Researcher: The target is an HTH La-type RNA-binding domain protein from an oomycete, possibly just one domain of it.

Target: MAICSEFFLSPDNLVRDTFLRQHMDVDGYVPVAFVGSFQSVYSMHQDYPSLLAAMKTSTVLEFDEKNEKVRPADWKKWLWPTADGQYGVPRYIKVTDDASA

Starting minibinder: QSFKEKLIELMELVLKKLPKGSQEENRLKNMINFAKKMSLSHKPLAALKRTFRIGFYPFMSKSEKKRVKRLRKEVVKKVKKENQ

The two are predicted to dock like this:
């Protein structure tokens, strides 16, 4: 079940959760393992495969199953500015776009 | 020693330095447990390593910062092999 993850990626949370926004990549995604590490999410899914399965059932989060990452539907406005004037961290699990450490 | 084992070892070193009972400590404990249960596929491990670096870099020593950079280079190579 992905209900807790849906809250963390909802506008109600994102308006104040700069830590989460700082992890969003240029396409608005955060890793499933990242959201899964939040205590309330972890308490529901301590098994990573079960968390992935729960993400497939969400109707409000966009799930990139191949790269195991999720984003809210209206993601562009939540992106965090980087030092070089771009918005969002480099794409997760991309070999060529790891410009930041 | 595998990439997964190296990552978990580094995460555990940083965990020892976090304030006991803190949200940071709890989050890193959960990430370590996820890492232990992840498949051998390196795409999810690369994402986890990056999340670890972004969230915990200020708690890392100079030596630990160098290790996370080496882990990034290693996982990039492994992900490339898996994509072939």
């Amino acid at each position: 079940m992905a209900i807790c993850s849906e809250f963390f990626l909802s506008p109600d949370n994102l308006v104040r959760d700069t830590f989460l926004r700082q992890h969003m990549d240029v396409d608005g995604y955060v890793p499933v393992a990242f959201v899964g590490s939040f205590q309330s999410v972890y308490s529901m899914h301590q098994d990573y495969p079960s968390l992935l399965a729960a993400m497939k059932t969400s109707t409000v989060l966009e799930f990139d199953e191949k790269n195991e990452k999720v984003r809210p539907a209206d993601w562009k406005k939540w992106l965090w500015p980087t030092a070089d004037g771009q918005y969002g961290v480099p794409r997760y699990i991309k070999v060529t776009d790891d410009a930041s450490a | 020693q595998s990439f997964k084992e190296k990552l978990i070892e580094l995460m555990e070193l940083v965990l020892k330095k976090l304030p006991k009972g803190s949200q940071e400590e709890n989050r890193l404990k959960n990430m370590i447990n996820f890492a232990k249960k992840m498949s051998l596929s390196h795409k999810p491990l690369a994402a986890l390593k990056r999340t670890f670096r972004i969230g915990f870099y200020p708690f890392m020593s100079k030596s630990e910062k160098k290790r996370v950079k080496r882990l990034r280079k290693e996982v990039v190579k492994k992900v490339k092999k898996e994509n072939q």

Where is the site?

Modeller: It spans the target helices bearing F19, H23, F34 and Y48, and a loop around Y92 and I93. All structures and outcomes here are computed, not measured.

Researcher: Binder F34 rests against target G36, Y42, Y48 and L51, and binder P44 against target E68. What would you anticipate from F to Q at position 34 with P to K at 44?

Modeller: A predicted decline, with no reliable placement. Losing a ring from an aromatic patch may contribute.

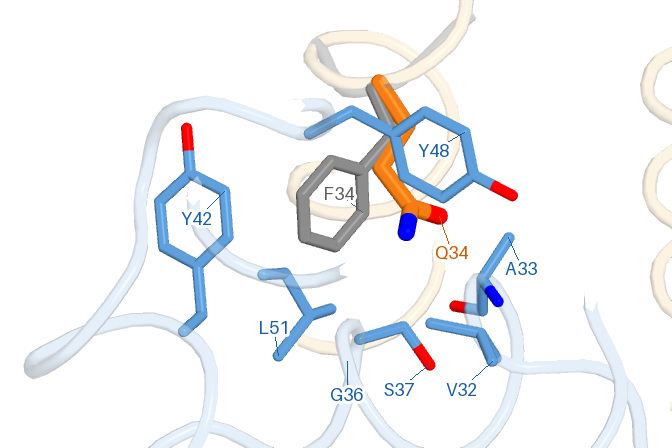
F to Q at 34 near target Y42 and Y48, with old side chains gray, new ones orange and the target blue. In every panel, a dashed line is a polar contact in that particular model; the discussion ignores those that don't recur across predictions.

Researcher: Take N to H at 26, N to F at 33 and T to Y at 51. These originally graze target Q39, hydrogen-bond to target Y42 and touch target F34, respectively. Is this mutant stronger?

Modeller: No, it is predicted weaker, its position uncertain. Phenylalanine cannot keep that hydrogen bond, and tyrosine may crowd target F34.

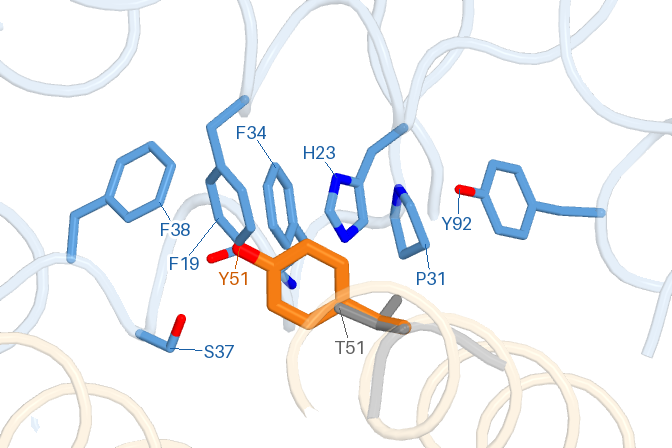
T to Y at 51 near target H23 and F34.

Researcher: What does pairing N to H at 26, by target Q39, with F to Q at 34, in the aromatic patch, do to affinity?

Modeller: It lowers predicted affinity, and docking is unresolved. Two mutants now cast suspicion on removing that ring, though neither isolates it.

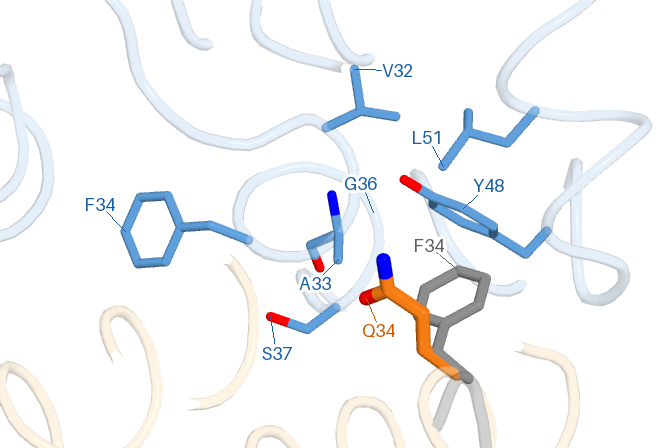
F to Q at 34 near target G36, Y48 and L51.

Researcher: And F to R at 34, in that same patch, with R to K at 53, which brushes target A101?

Modeller: Expect a decline, again without a dependable pose. Arginine probably suits this largely nonpolar surface poorly.

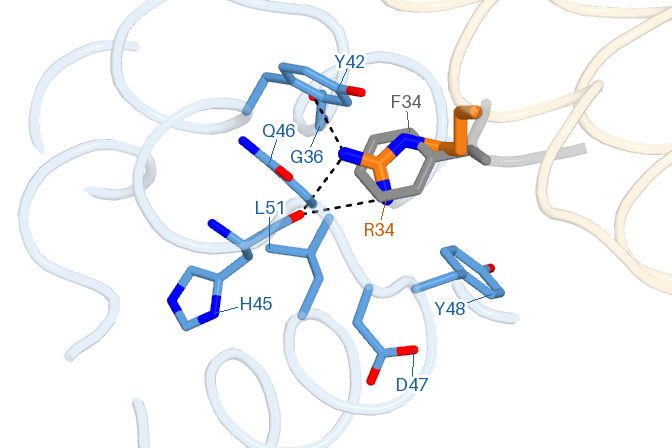
F to R at 34 near target Y42 and Y48.

Researcher: Does P to L at 44, against target E68, with V to Q at 76, skimming target V95, strengthen binding?

Modeller: No, it is modelled as weaker, with no clear placement. Leucine may be too large there.

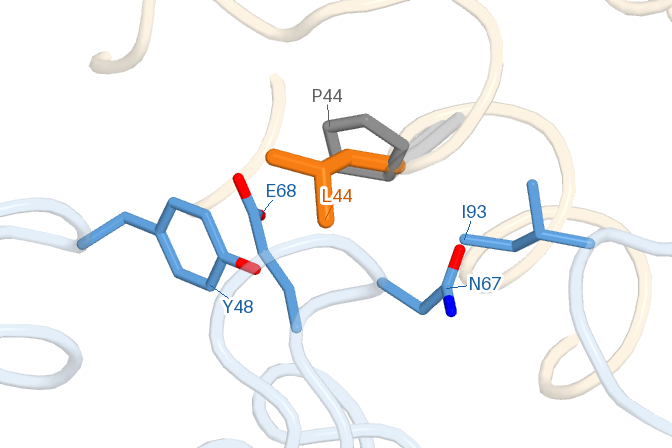
P to L at 44 near target Y48 and E68.

Researcher: Binder K43 touches target I93, close to the similarly charged target K66. Binder R72 grazes target A99 and S100. What do K to R at 43 and R to L at 72 do?

Modeller: They lower predicted affinity and leave the pose in doubt. Arginine retains the positive charge, but the cause is unclear.

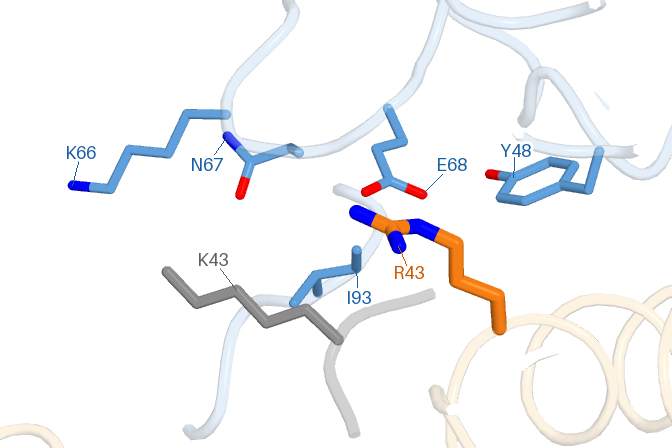
K to R at 43 near target K66, E68 and I93.

Researcher: Binder R50 touches target P90 and Y92, hydrogen-bonding to the P90 backbone. Binder T51 meets target F34, and binder P58 has no steady partner. What about R to Q at 50, T to S at 51 and P to N at 58?

Modeller: A large predicted improvement, making this the template, the best design so far. Binder Q50 keeps the hydrogen bond and Y92 contact, S51 still meets target F34, and N58 stays free. Binder F34 also reaches target Q46. Smaller side chains may seat the helix better, but no single change can be credited.

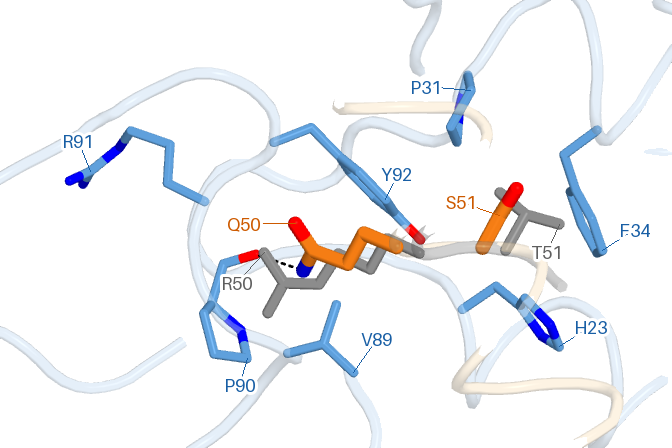
R to Q at 50 and T to S at 51 near target F34, P90 and Y92.

Researcher: Is L to F at 7, which lacks steady target contact, with K to I at 43, beside target K66 and I93, stronger than the template?

Modeller: No, it is predicted far weaker, with no trustworthy pose. Phenylalanine might disturb the binder's own fold.

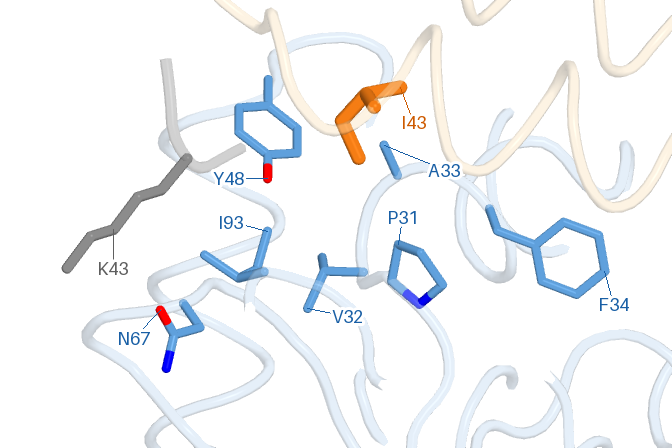
K to I at 43 near target N67 and I93.

Researcher: What does K to W at 43, by target I93, do alongside Q to L at 50, by target P90 and Y92?

Modeller: Computed affinity falls sharply, and placement is uncertain. Leucine cannot hydrogen-bond to P90, and tryptophan may be too bulky.

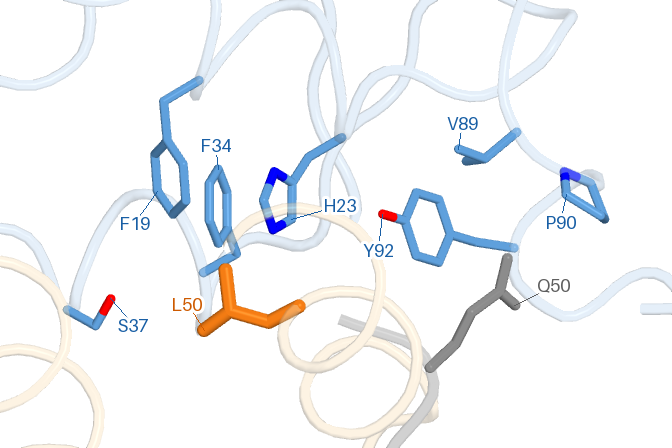
Q to L at 50 near target P90 and Y92.

Researcher: Consider K to I at 43, by target I93, P to A at 44, on target E68, and Y to K at 57, without a steady partner. What would you anticipate?

Modeller: A steep predicted decline. Binder I43 touches target N67, E68 and I93, A44 meets target Y48, and K57 stays free. Binder N33 loses its hydrogen bond to target Y42, and binder F34 leaves target L51. With other contacts gained, the drop is hard to explain.

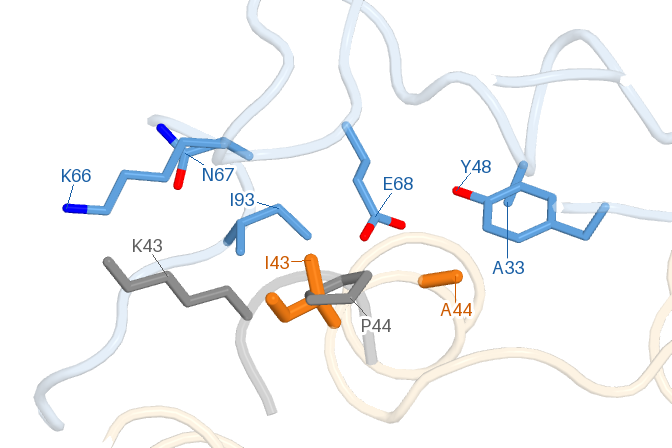
K to I at 43 and P to A at 44 near target Y48, E68 and I93.

Researcher: Are those same changes at 43 and 44 stronger than the template when joined by S to K at 63, which has no steady contact?

Modeller: No, far weaker in prediction. The binder shifts: I43 only grazes target V95, while A44 and K63 lack partners. Losing the hydrogen bond to target P90 and binder S51's contact with target F34 may matter.

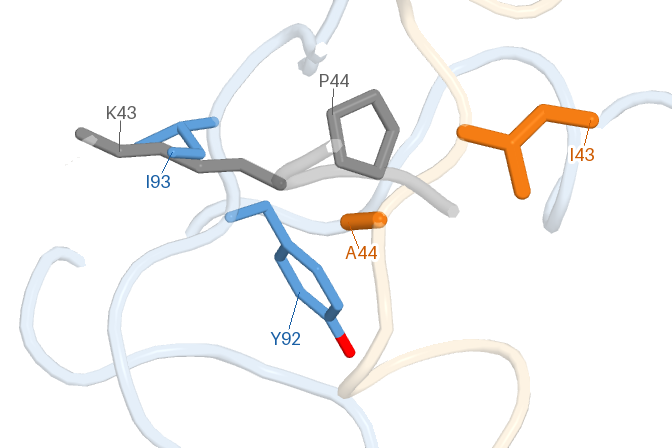
K to I at 43 and P to A at 44 with target Y92 and I93.

Researcher: Binder Q50 hydrogen-bonds to target P90, and binder K80 forms a salt bridge with target D97. What do Q to P at 50 and K to P at 80 do?

Modeller: They greatly lower expected affinity, leaving no convincing pose. Prolines forfeit both interactions and probably disrupt the helices.

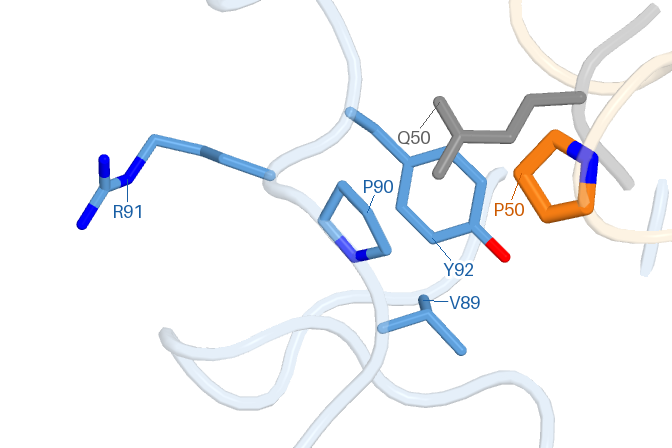
Q to P at 50 near target P90 and Y92.

Researcher: Binder N30 hydrogen-bonds to target S37 and Q39, and binder F34 fills the aromatic patch. What follows from N to Y at 30 and F to L at 34?

Modeller: A large predicted decline. The binder docks differently, with Y30 against target G36, Q46, Y48 and L51, and L34 moved to target P31, A33 and F34. The patch seems to recruit the new ring, displacing the helix.

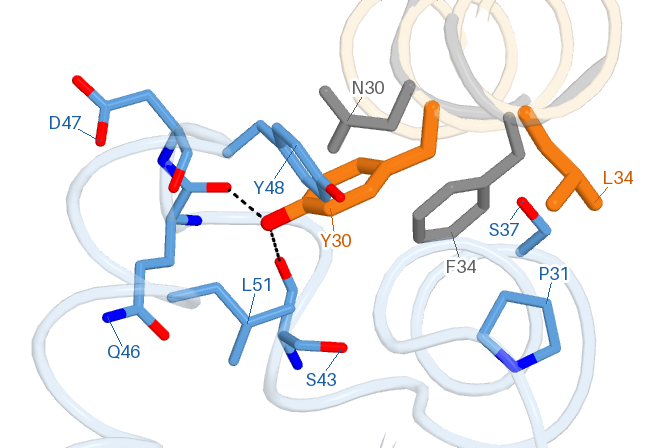
N to Y at 30 and F to L at 34 with target P31, Y48 and L51.

Researcher: Does A to L at 46, without steady contact, plus A to T at 47, against target P31, Y92 and I93, bind more strongly?

Modeller: No, it is modelled as much weaker, with docking unresolved. This helix face may have little spare room.

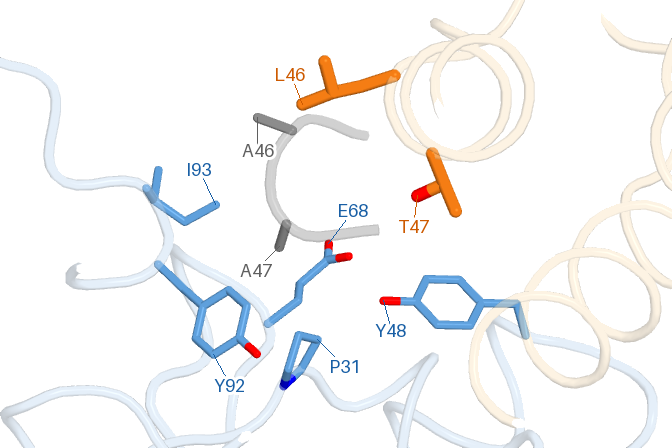
A to L at 46 and A to T at 47 near target P31, Y92 and I93.

Researcher: What do P to A at 44, on target E68, and G to S at 55, brushing target F19 and H23, do to affinity?

Modeller: They raise predicted affinity, and this mutant becomes the template. Binder A44 meets target Y48, while S55 touches target F19 and hydrogen-bonds to target H23. The pose shifts, costing binder N30 its hydrogen bond to target S37 but bringing binder M31 onto target F34. Since A44 also appears in poorer mutants, serine's new bond is a plausible contributor.

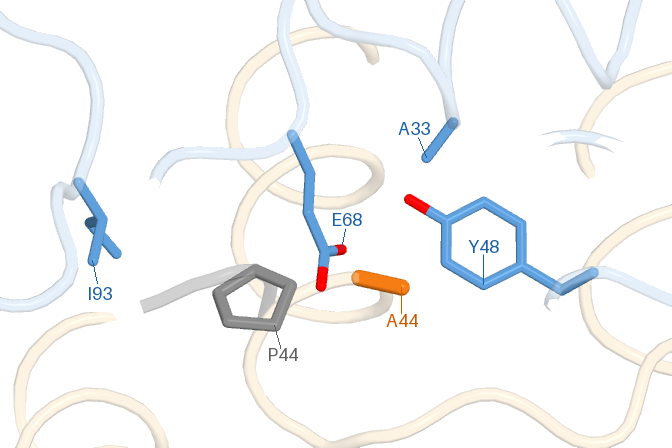
P to A at 44 near target Y48 and E68.

Researcher: What would you anticipate from A to E at 44, against target Y48, with V to M at 75, grazing target I93?

Modeller: A sharp computed decline, without reliable placement. Glutamate may be too large, or repelled by target E68.

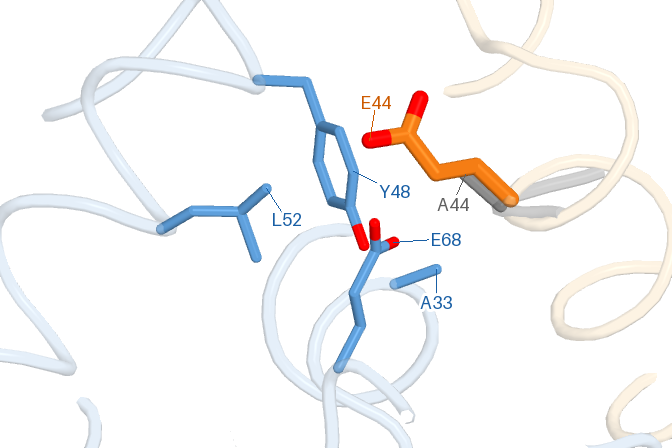
A to E at 44 near target Y48 and E68.

Researcher: Binder Q23 has no steady partner. Binder K43 now touches target V95, hydrogen-bonds to the target K66 backbone and forms a salt bridge with target E68. Is Q to L at 23 with K to I at 43 stronger?

Modeller: Yes, it is predicted stronger, and both changes are kept. Binder L23 stays free, while I43 nestles against target E68, I93 and V95. Binder V76 gains target I93, and binder N83 gains target V95. Nonpolar packing may outweigh the lost polar bonds, but I43's earlier results suggest it depends on the surrounding sequence and pose.

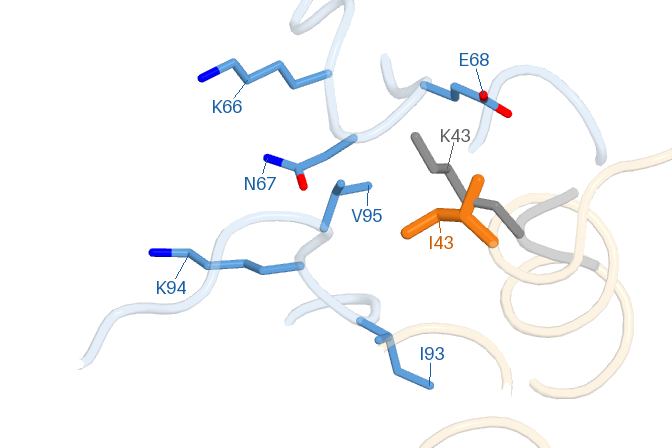
K to I at 43 near target E68, I93 and V95.

Researcher: Which design is best overall?

Modeller: That last mutant, predicted far better than the start, with a confidently modelled interface.

Final binder: QSFKEKLIELMELVLKKLPKGSLEENRLKNMINFAKKMSLSHIALAALKQSFRISFYNFMSKSEKKRVKRLRKEVVKKVKKENQ

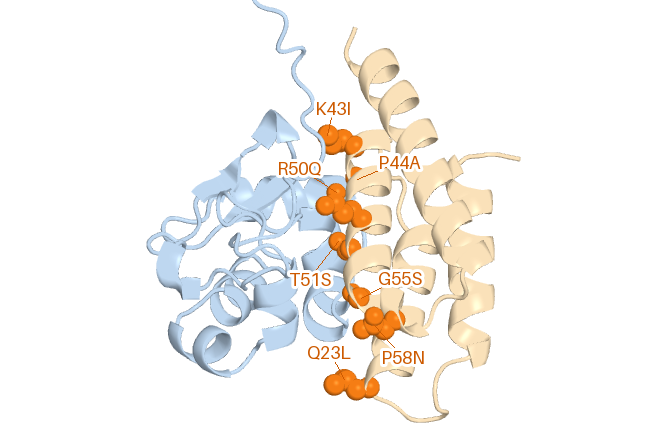
The final complex, with the target pale blue, the binder pale orange and changed side chains as orange spheres.

Researcher: What does this target want from a binder?

Modeller: The predictions favor phenylalanine at binder position 34 against target Y42 and Y48, supported by binder M38. They favor small residues along the third helix: alanines at 44, 46 and 47 facing target Y48, I93 and P31, and serines at 51 and 55 hydrogen-bonding to target H23. Binder Q50 and I54 cover target Y92, while binder I43, V76 and V79 gather around target I93 in this pose.

They disfavor replacing binder F34, adding bulk or charge at 44, enlarging 46, 47 or 51, and putting prolines at 50 and 80. Every mutant combines changes, so each single-position preference remains an inference.